Client: The target is a nuclear transport factor 2 family protein.

Target sequence: MSNFEDLKAISAVAKLYFDGTHYSDGDKMERAFAEGCQIIGKTMREERDDWIASIRKRPSPDSKGAAYDYEIQAITIDNGVATAKLLTPINGMVFTDIMTLLKGEDGVWRVFAKVFYRQK

Starting minibinder sequence: SIEEELEKIIKKIKKLQKKLLKNPGDKKILNKIAKLALKRFKLSKSKSNILVIRVKGYTFFLFPDPENKVIYIYAINLKKEGEELEHAVDVDD

Here is the predicted structure of the unmutated complex.
């Protein structure tokens, strides 16, 4: 039963991320990603605050007519640790995101690292 | 073999998933998928106990609760706030 409530919370974190990126909503991004979270691709590494600041400044995908086509493809949960595999089509590119999540001492699930790969 | 049984289960789930296109909340279809998911969870110990399927804008999560002998189904629509489905399927062993 604890997995059910954790699953609901983790899926909500993913939705915060999708809405944050789709609407350039940095407040939702700050709710989803823990302070100090690392955003890591093959050729770049960025800390949460710099990454979210860049999202706040860009014209949102929604304002450019982009479809909301984000996917949660897999979730694993082991006590207070979880992973989520996401598909994020943004700005003509398609990314695979692997996120690692922790349930904090406050009982709130947040992303502590996002590693991504650009498929296209 | 175990691999052959898993492939058969996955194929059956995909067929039922297509039937959900007409009505994603169809409890008869969801019950059938849940029982197949239970067989999959019992046969495959190396993967997550959460099966994710997507139908018509909904993302469904299926996962076991062996203590209560149920498979839980939780579904959300990522585009629509507050559109959720919670369903439990009683299973015997």
């Amino acid at each position: 039963m604890s997995n059910f409530e954790d699953l609901k919370a983790i899926s909500a974190v993913a939705k915060l991320y999708f809405d944050g990126t789709h609407y350039s909503d940095g407040d939702k991004m700050e709710r989803a990603f823990a302070e100090g979270c690392q955003i890591i691709g093959k050729t770049m590494r960025e800390e949460r605050d710099d990454w979210i600041a860049s999202i706040r400044k860009r014209p949102s995908p929604d304002s450019k007519g982009a479809a909301y086509d984000y996917e949660i493809q897999a979730i694993t949960i082991d006590n207070g640790v979880a992973t989520a595999k996401l598909l994020t089509p943004i700005n003509g590119m398609v990314f695979t995101d692997i996120m690692t999540l922790l349930k904090g001492e406050d009982g709130v699930w947040r992303v502590f690292a996002k590693v991504f790969y650009r498929q296209k | 073999s175990i691999e052959e049984e898993l492939e058969k289960i996955i194929k059956k789930i995909k067929k039922l998933q297509k039937k959900l296109l007409k009505n994603p909340g169809d409890k008869k279809i969801l019950n059938k998928i849940a029982k197949l998911a239970l067989k999959r969870f019992k046969l495959s110990k190396s993967k997550s106990n959460i099966l994710v399927i997507r139908v018509k804008g909904y993302t469904f999560f299926l996962f076991p609760d062996p203590e209560n002998k149920v498979i839980y189904i939780y579904a959300i629509n990522l585009k629509k706030e507050g559109e959720e489905l919670e369903h439990a399927v009683d299973v015997d062993d």

Consultant: Every structure and effect on binding here is a computational prediction, not a measurement.

Client: Good or bad for binding: Y72->I, L78->Y, K79->V and E86->Q in the binder?

Consultant: Very bad, by prediction. Binder Q86 still touches target F4 but, being neutral, loses the salt bridge to target K8. In a binder loop, Y78 trades a backbone hydrogen bond with target K15 for a bond to S11, and V79 only grazes target Y68. Any of these could contribute.

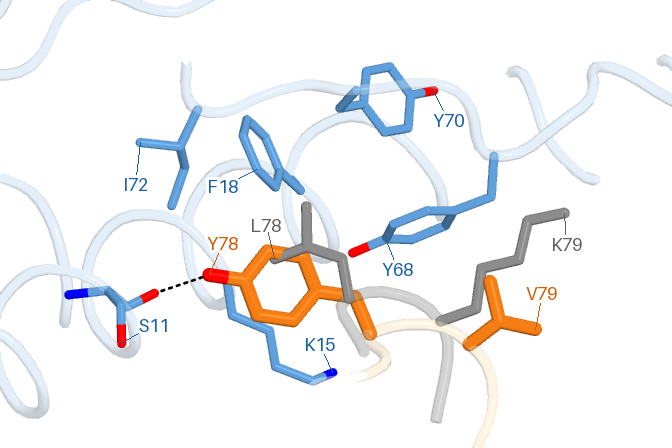
L78->Y and K79->V near target S11, K15 and Y68, with old side chains gray, new ones orange and target residues blue. In every panel, a dashed line is a polar contact in that particular model; the text counts only contacts that most of the models share.

Client: Would the I50->H, L78->N, E81->R, E86->K variant be preferred over the baseline, still the starting design?

Consultant: No, the baseline is predicted to bind far better. The variant cannot be placed reliably. Plausibly, polar replacements suit neither target I75 and I77, beside binder position 50, nor target F18 and I72, beside position 78.

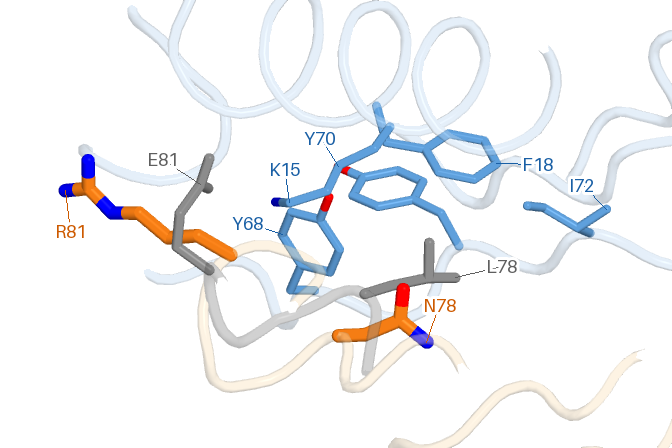
L78->N and E81->R, overlaid on the baseline pose near target K15, F18 and I72.

Client: How does binding shift, if at all, with F61->L, Y72->N, Y74->I and E81->R?

Consultant: The prediction shifts sharply downward, with no dependable pose. The replaced rings cover target residues including M1, F4, L7 and K8, so removing them together may strip away too much packing.

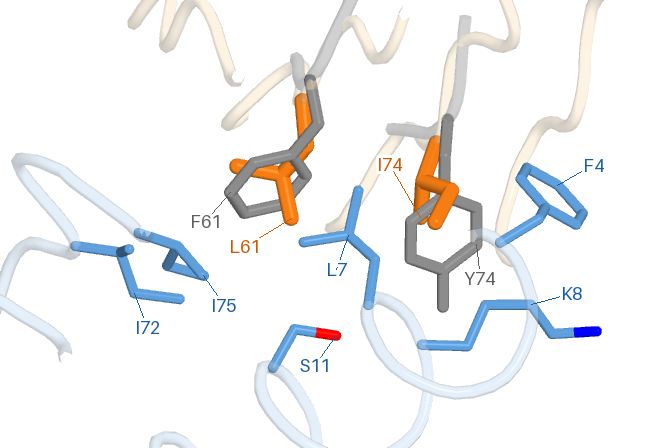
F61->L and Y74->I near target F4, L7 and K8.

Client: Does the I50->R, V52->L, F61->Y variant bind less or more avidly than the baseline?

Consultant: Far less avidly, as modelled, and its placement is uncertain. The original side chains meet the target strand around A74 and I75, where an added charge, hydroxyl or different branching may fit poorly.

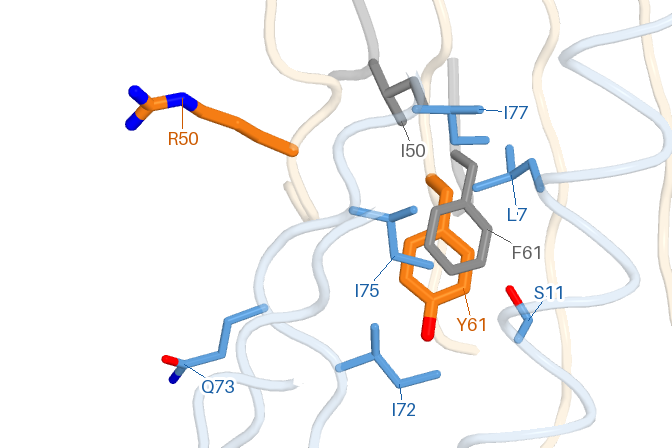
F61->Y and I50->R near target L7, I75 and I77.

Client: Good or bad for binding: F63->I, Y74->K, L78->Y and K79->Y?

Consultant: Predicted to be very bad. No trustworthy pose emerges, but the binder gives up two rings that rest against target F4, which may be part of the cost.

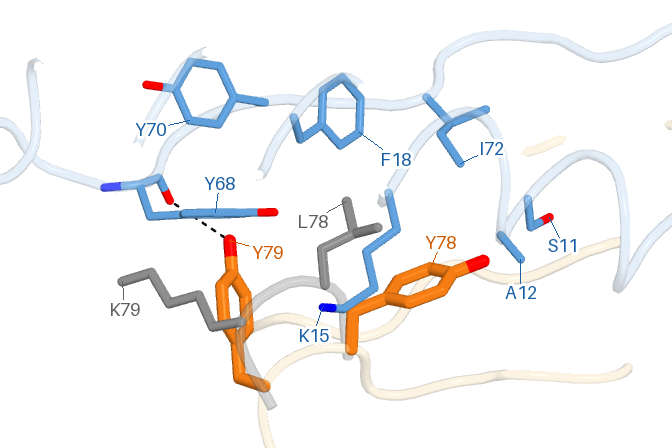
L78->Y and K79->Y near target K15, F18 and Y68.

Client: Would the F63->L, D65->F variant be preferred over the baseline?

Consultant: No, the baseline is expected to bind better. Binder L63 keeps target F4 and exchanges L7 for N3. Binder F65 finds no stable partner, so it may add hydrophobic surface for no return.

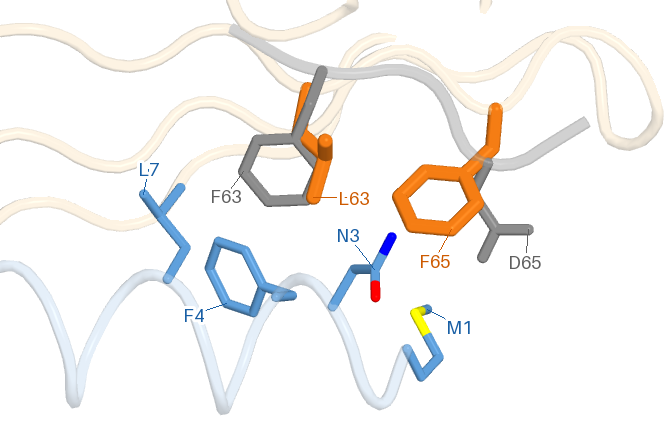
F63->L and D65->F near target N3, F4 and L7.

Client: How does binding shift, if at all, with S48->V, I76->M, L78->M and E86->Y?

Consultant: Steeply downward, in the prediction. The methionines add packing against target S11 and K15. However, binder V48 has no hydroxyl to bond with the backbone of target I75, and binder Y86 offers target K8 a hydrogen bond in place of a salt bridge. These losses may outweigh the packing.

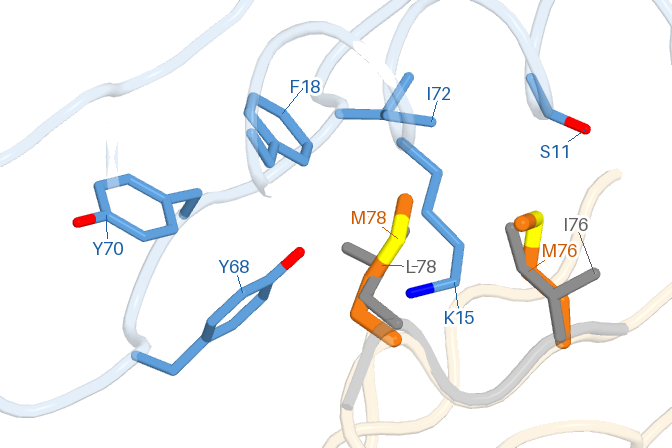
L78->M and I76->M near target S11, K15 and F18.

Client: Does the I50->L, R54->M, F63->A, D65->Q variant bind less or more avidly?

Consultant: Much less avidly, by prediction. Binder M54 cannot keep the salt bridge to target E71, little A63 loses hold of target F4 and L7, and L50 leaves target I77 for L7.

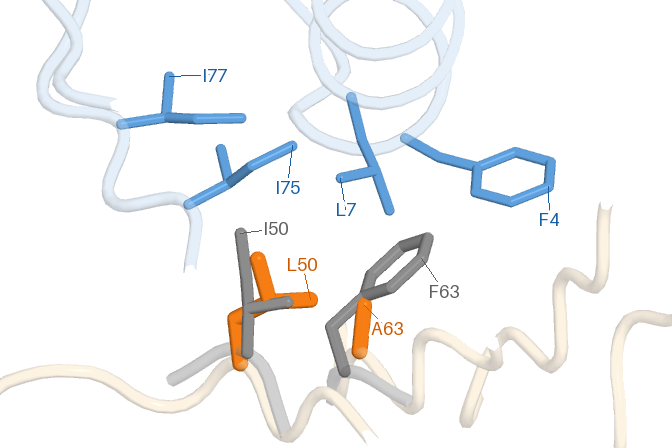
I50->L and F63->A near target F4, L7 and I77.

Client: Good or bad for binding: V52->Q with K79->H?

Consultant: Very bad, as computed. Binder H79 gains a hydrogen bond to the backbone of target Y68, but Q52 loses target A74, and binder S48 and I50 shed contacts along target I75 to I77. A polar glutamine may unsettle this meeting of strands.

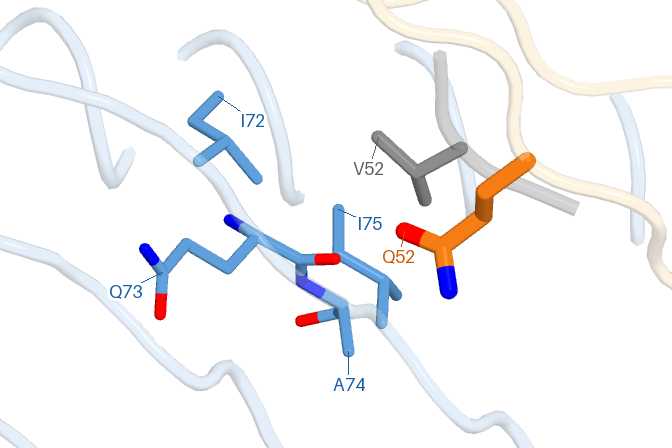
V52->Q near target Q73 and A74.

Client: Would the I50->F, R54->E, K79->R, E86->R variant be preferred?

Consultant: No, predicted binding is far better for the baseline. The charge reversals put binder E54 against target E71 and binder R86 near target K8. New salt bridges, from binder R79 to target D69 and binder E84 to target K8, apparently cannot compensate, nor can the added reach of binder F50 to target L7.

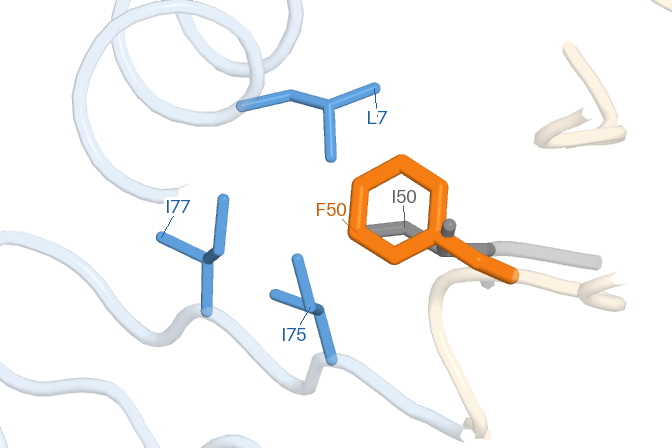
I50->F near target L7, I75 and I77.

Client: How does binding shift, if at all, with G25->K, K47->G and V52->I?

Consultant: Predicted binding shifts upward, making this the baseline. Binder I52, one carbon larger, keeps target A74 and reaches I72 instead of Q73. Other binder residues gain packing on target N3, F4 and L7. The two loop mutations make no lasting target contact, though they could help indirectly.

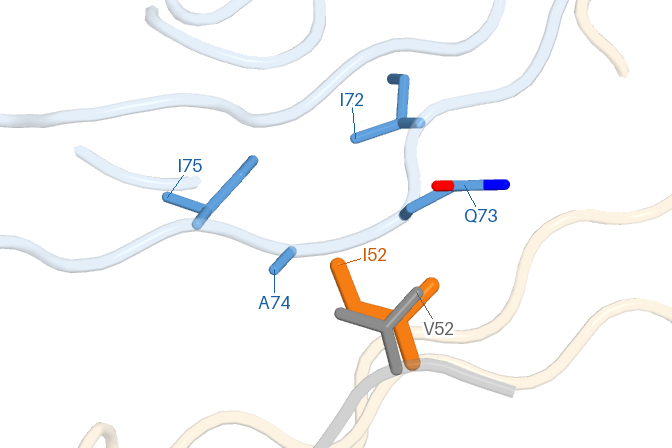
V52->I near target I72, Q73 and A74.

Client: Does the K35->Q, K79->A variant bind less or more avidly than this baseline?

Consultant: More avidly, as modelled, and both mutations carry forward. Binder A79 still touches target Y68, while binder K80 gains a backbone hydrogen bond and E81 a salt bridge, both with target K15. Alanine may let the loop settle, though binder Q35, off the interface, could also matter.

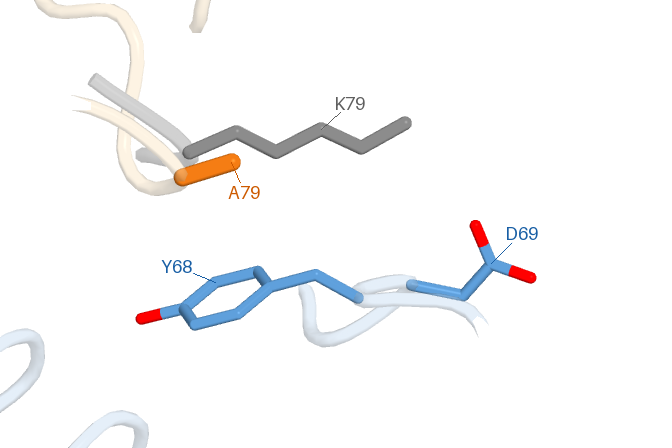
K79->A near target Y68 and D69.

Client: Good or bad for binding: L21->I, F61->L, F63->L and P64->Y?

Consultant: Good, by prediction, so this becomes the baseline. The leucines touch less: binder L61 keeps only target L7, and L63 keeps target N3 and F4. Yet binder I52 gains target Q73 and I75, perhaps because smaller neighbors let it sit closer. Binder I21 and Y64 have no consistent target contact, but may share the credit.

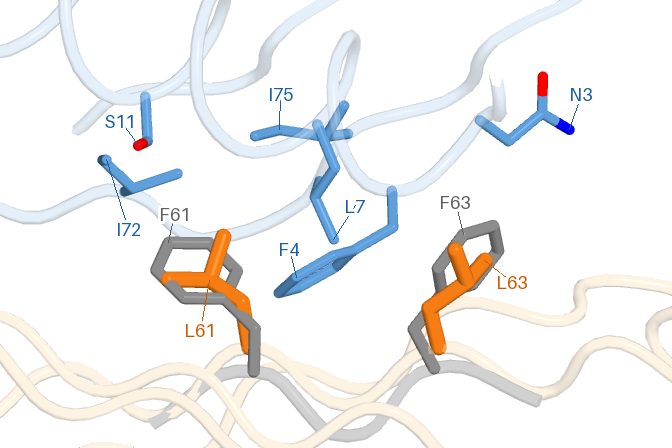
F61->L and F63->L near target N3, F4 and L7.

Client: Would the I52->L, A79->W variant be preferred over that baseline?

Consultant: No, the baseline is predicted to bind far better. Binder L52 touches the same residues as before, and W79 adds a hydrogen bond to the backbone of target Y68. However, binder I50 loses target I75, and binder L78 loses its backbone bonds to target K15 and Y68. Altered branching or added bulk may displace these neighbors.

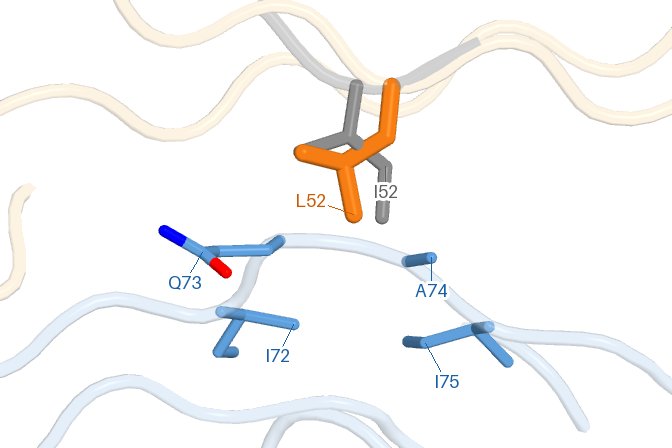
I52->L near target I72, Q73, A74 and I75.

Client: How does binding shift, if at all, with I52->M and L61->I?

Consultant: Downward, as computed. Binder I61 keeps target L7, but M52 loses target A74 and I75, and binder I50 also lets go of I75. Flexible methionine may hold this strand less well than isoleucine.

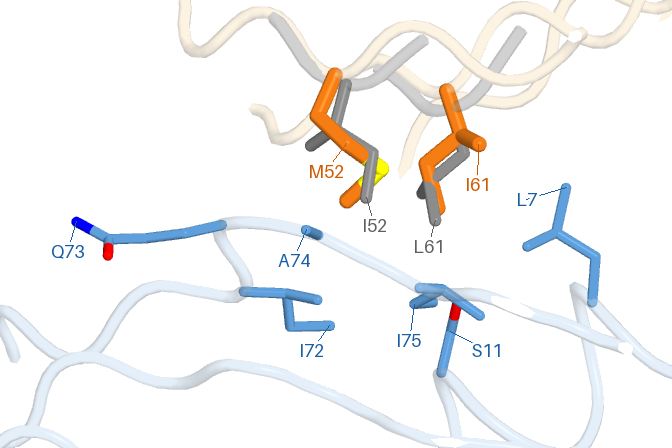
I52->M and L61->I near target L7, A74 and I75.

Client: Does the K14->E, L61->F variant bind less or more avidly?

Consultant: About equally, by prediction, so the baseline stays. Binder F61 regains target S11 and I72, while binder E14 stays off the interface. The extra packing brings no evident net benefit.

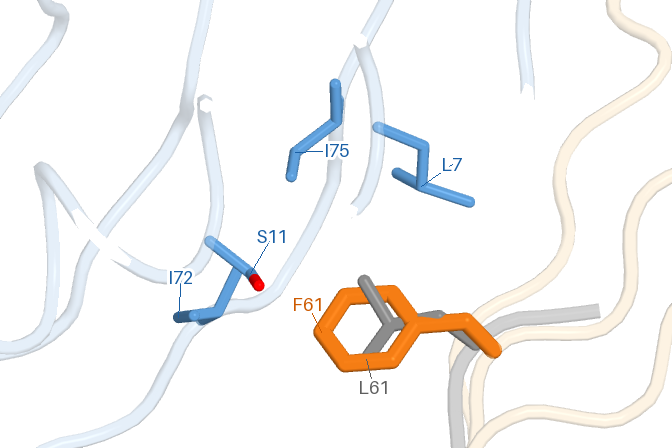
L61->F near target L7, S11 and I72.

Client: Good or bad for binding: I52->V with E81->N?

Consultant: Neither, as modelled, so the mutations are not kept. Binder V52 loses target I75 but retains I72, Q73 and A74. Binder N81 swaps the salt bridge with target K15 for a hydrogen bond and removes a negative charge near target D19. These effects may offset one another.

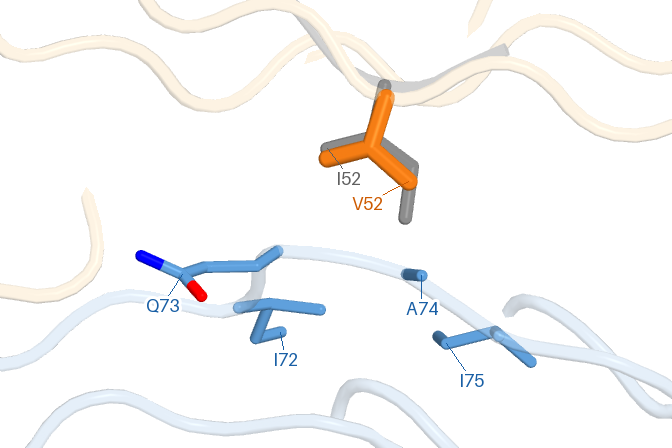
I52->V near target I72, A74 and I75.

Client: Which design comes out best overall?

Consultant: The one carrying L21->I, G25->K, K35->Q, K47->G, V52->I, F61->L, F63->L, P64->Y and K79->A. It is predicted to bind far better than the start, with a confidently modelled interface.

Its sequence is: SIEEELEKIIKKIKKLQKKLIKNPKDKKILNKIAQLALKRFKLSKSGSNILIIRVKGYTFLLLYDPENKVIYIYAINLAKEGEELEHAVDVDD

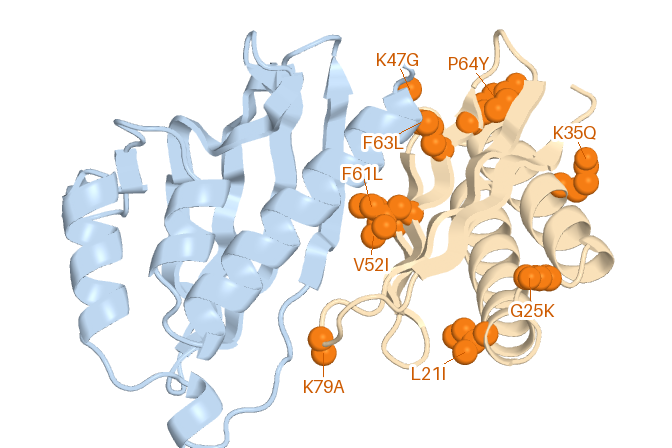
The whole final complex, with the target pale blue, the binder pale orange and side chains that differ from the start as orange spheres.

Client: What does this target want from a binder?

Consultant: Because the mutations come in groups, each preference is an inference. The predictions favor a hydrophobic center, with binder I50 against target L7, I75 and I77, and isoleucine or valine at binder position 52 along the target strand. Both branch next to the backbone, which suits strands. Binder positions 61 and 63 accept leucine or phenylalanine, depending on their surroundings, while binder Y72 and Y74 cover target F4.

Around that center, they favor complementary charges: binder R54 with target E71, and binder E86 with target K8. In the loop, they favor binder L78 against target F18 and I72, a small alanine at 79, and backbone hydrogen bonds to target K15 and Y68.

They disfavor variants that neutralize or reverse those two charges, put polar residues at binder position 50 or 52, remove several of the rings facing the target helix for polar replacements, or place a bulky ring at binder position 79, even when it adds a hydrogen bond.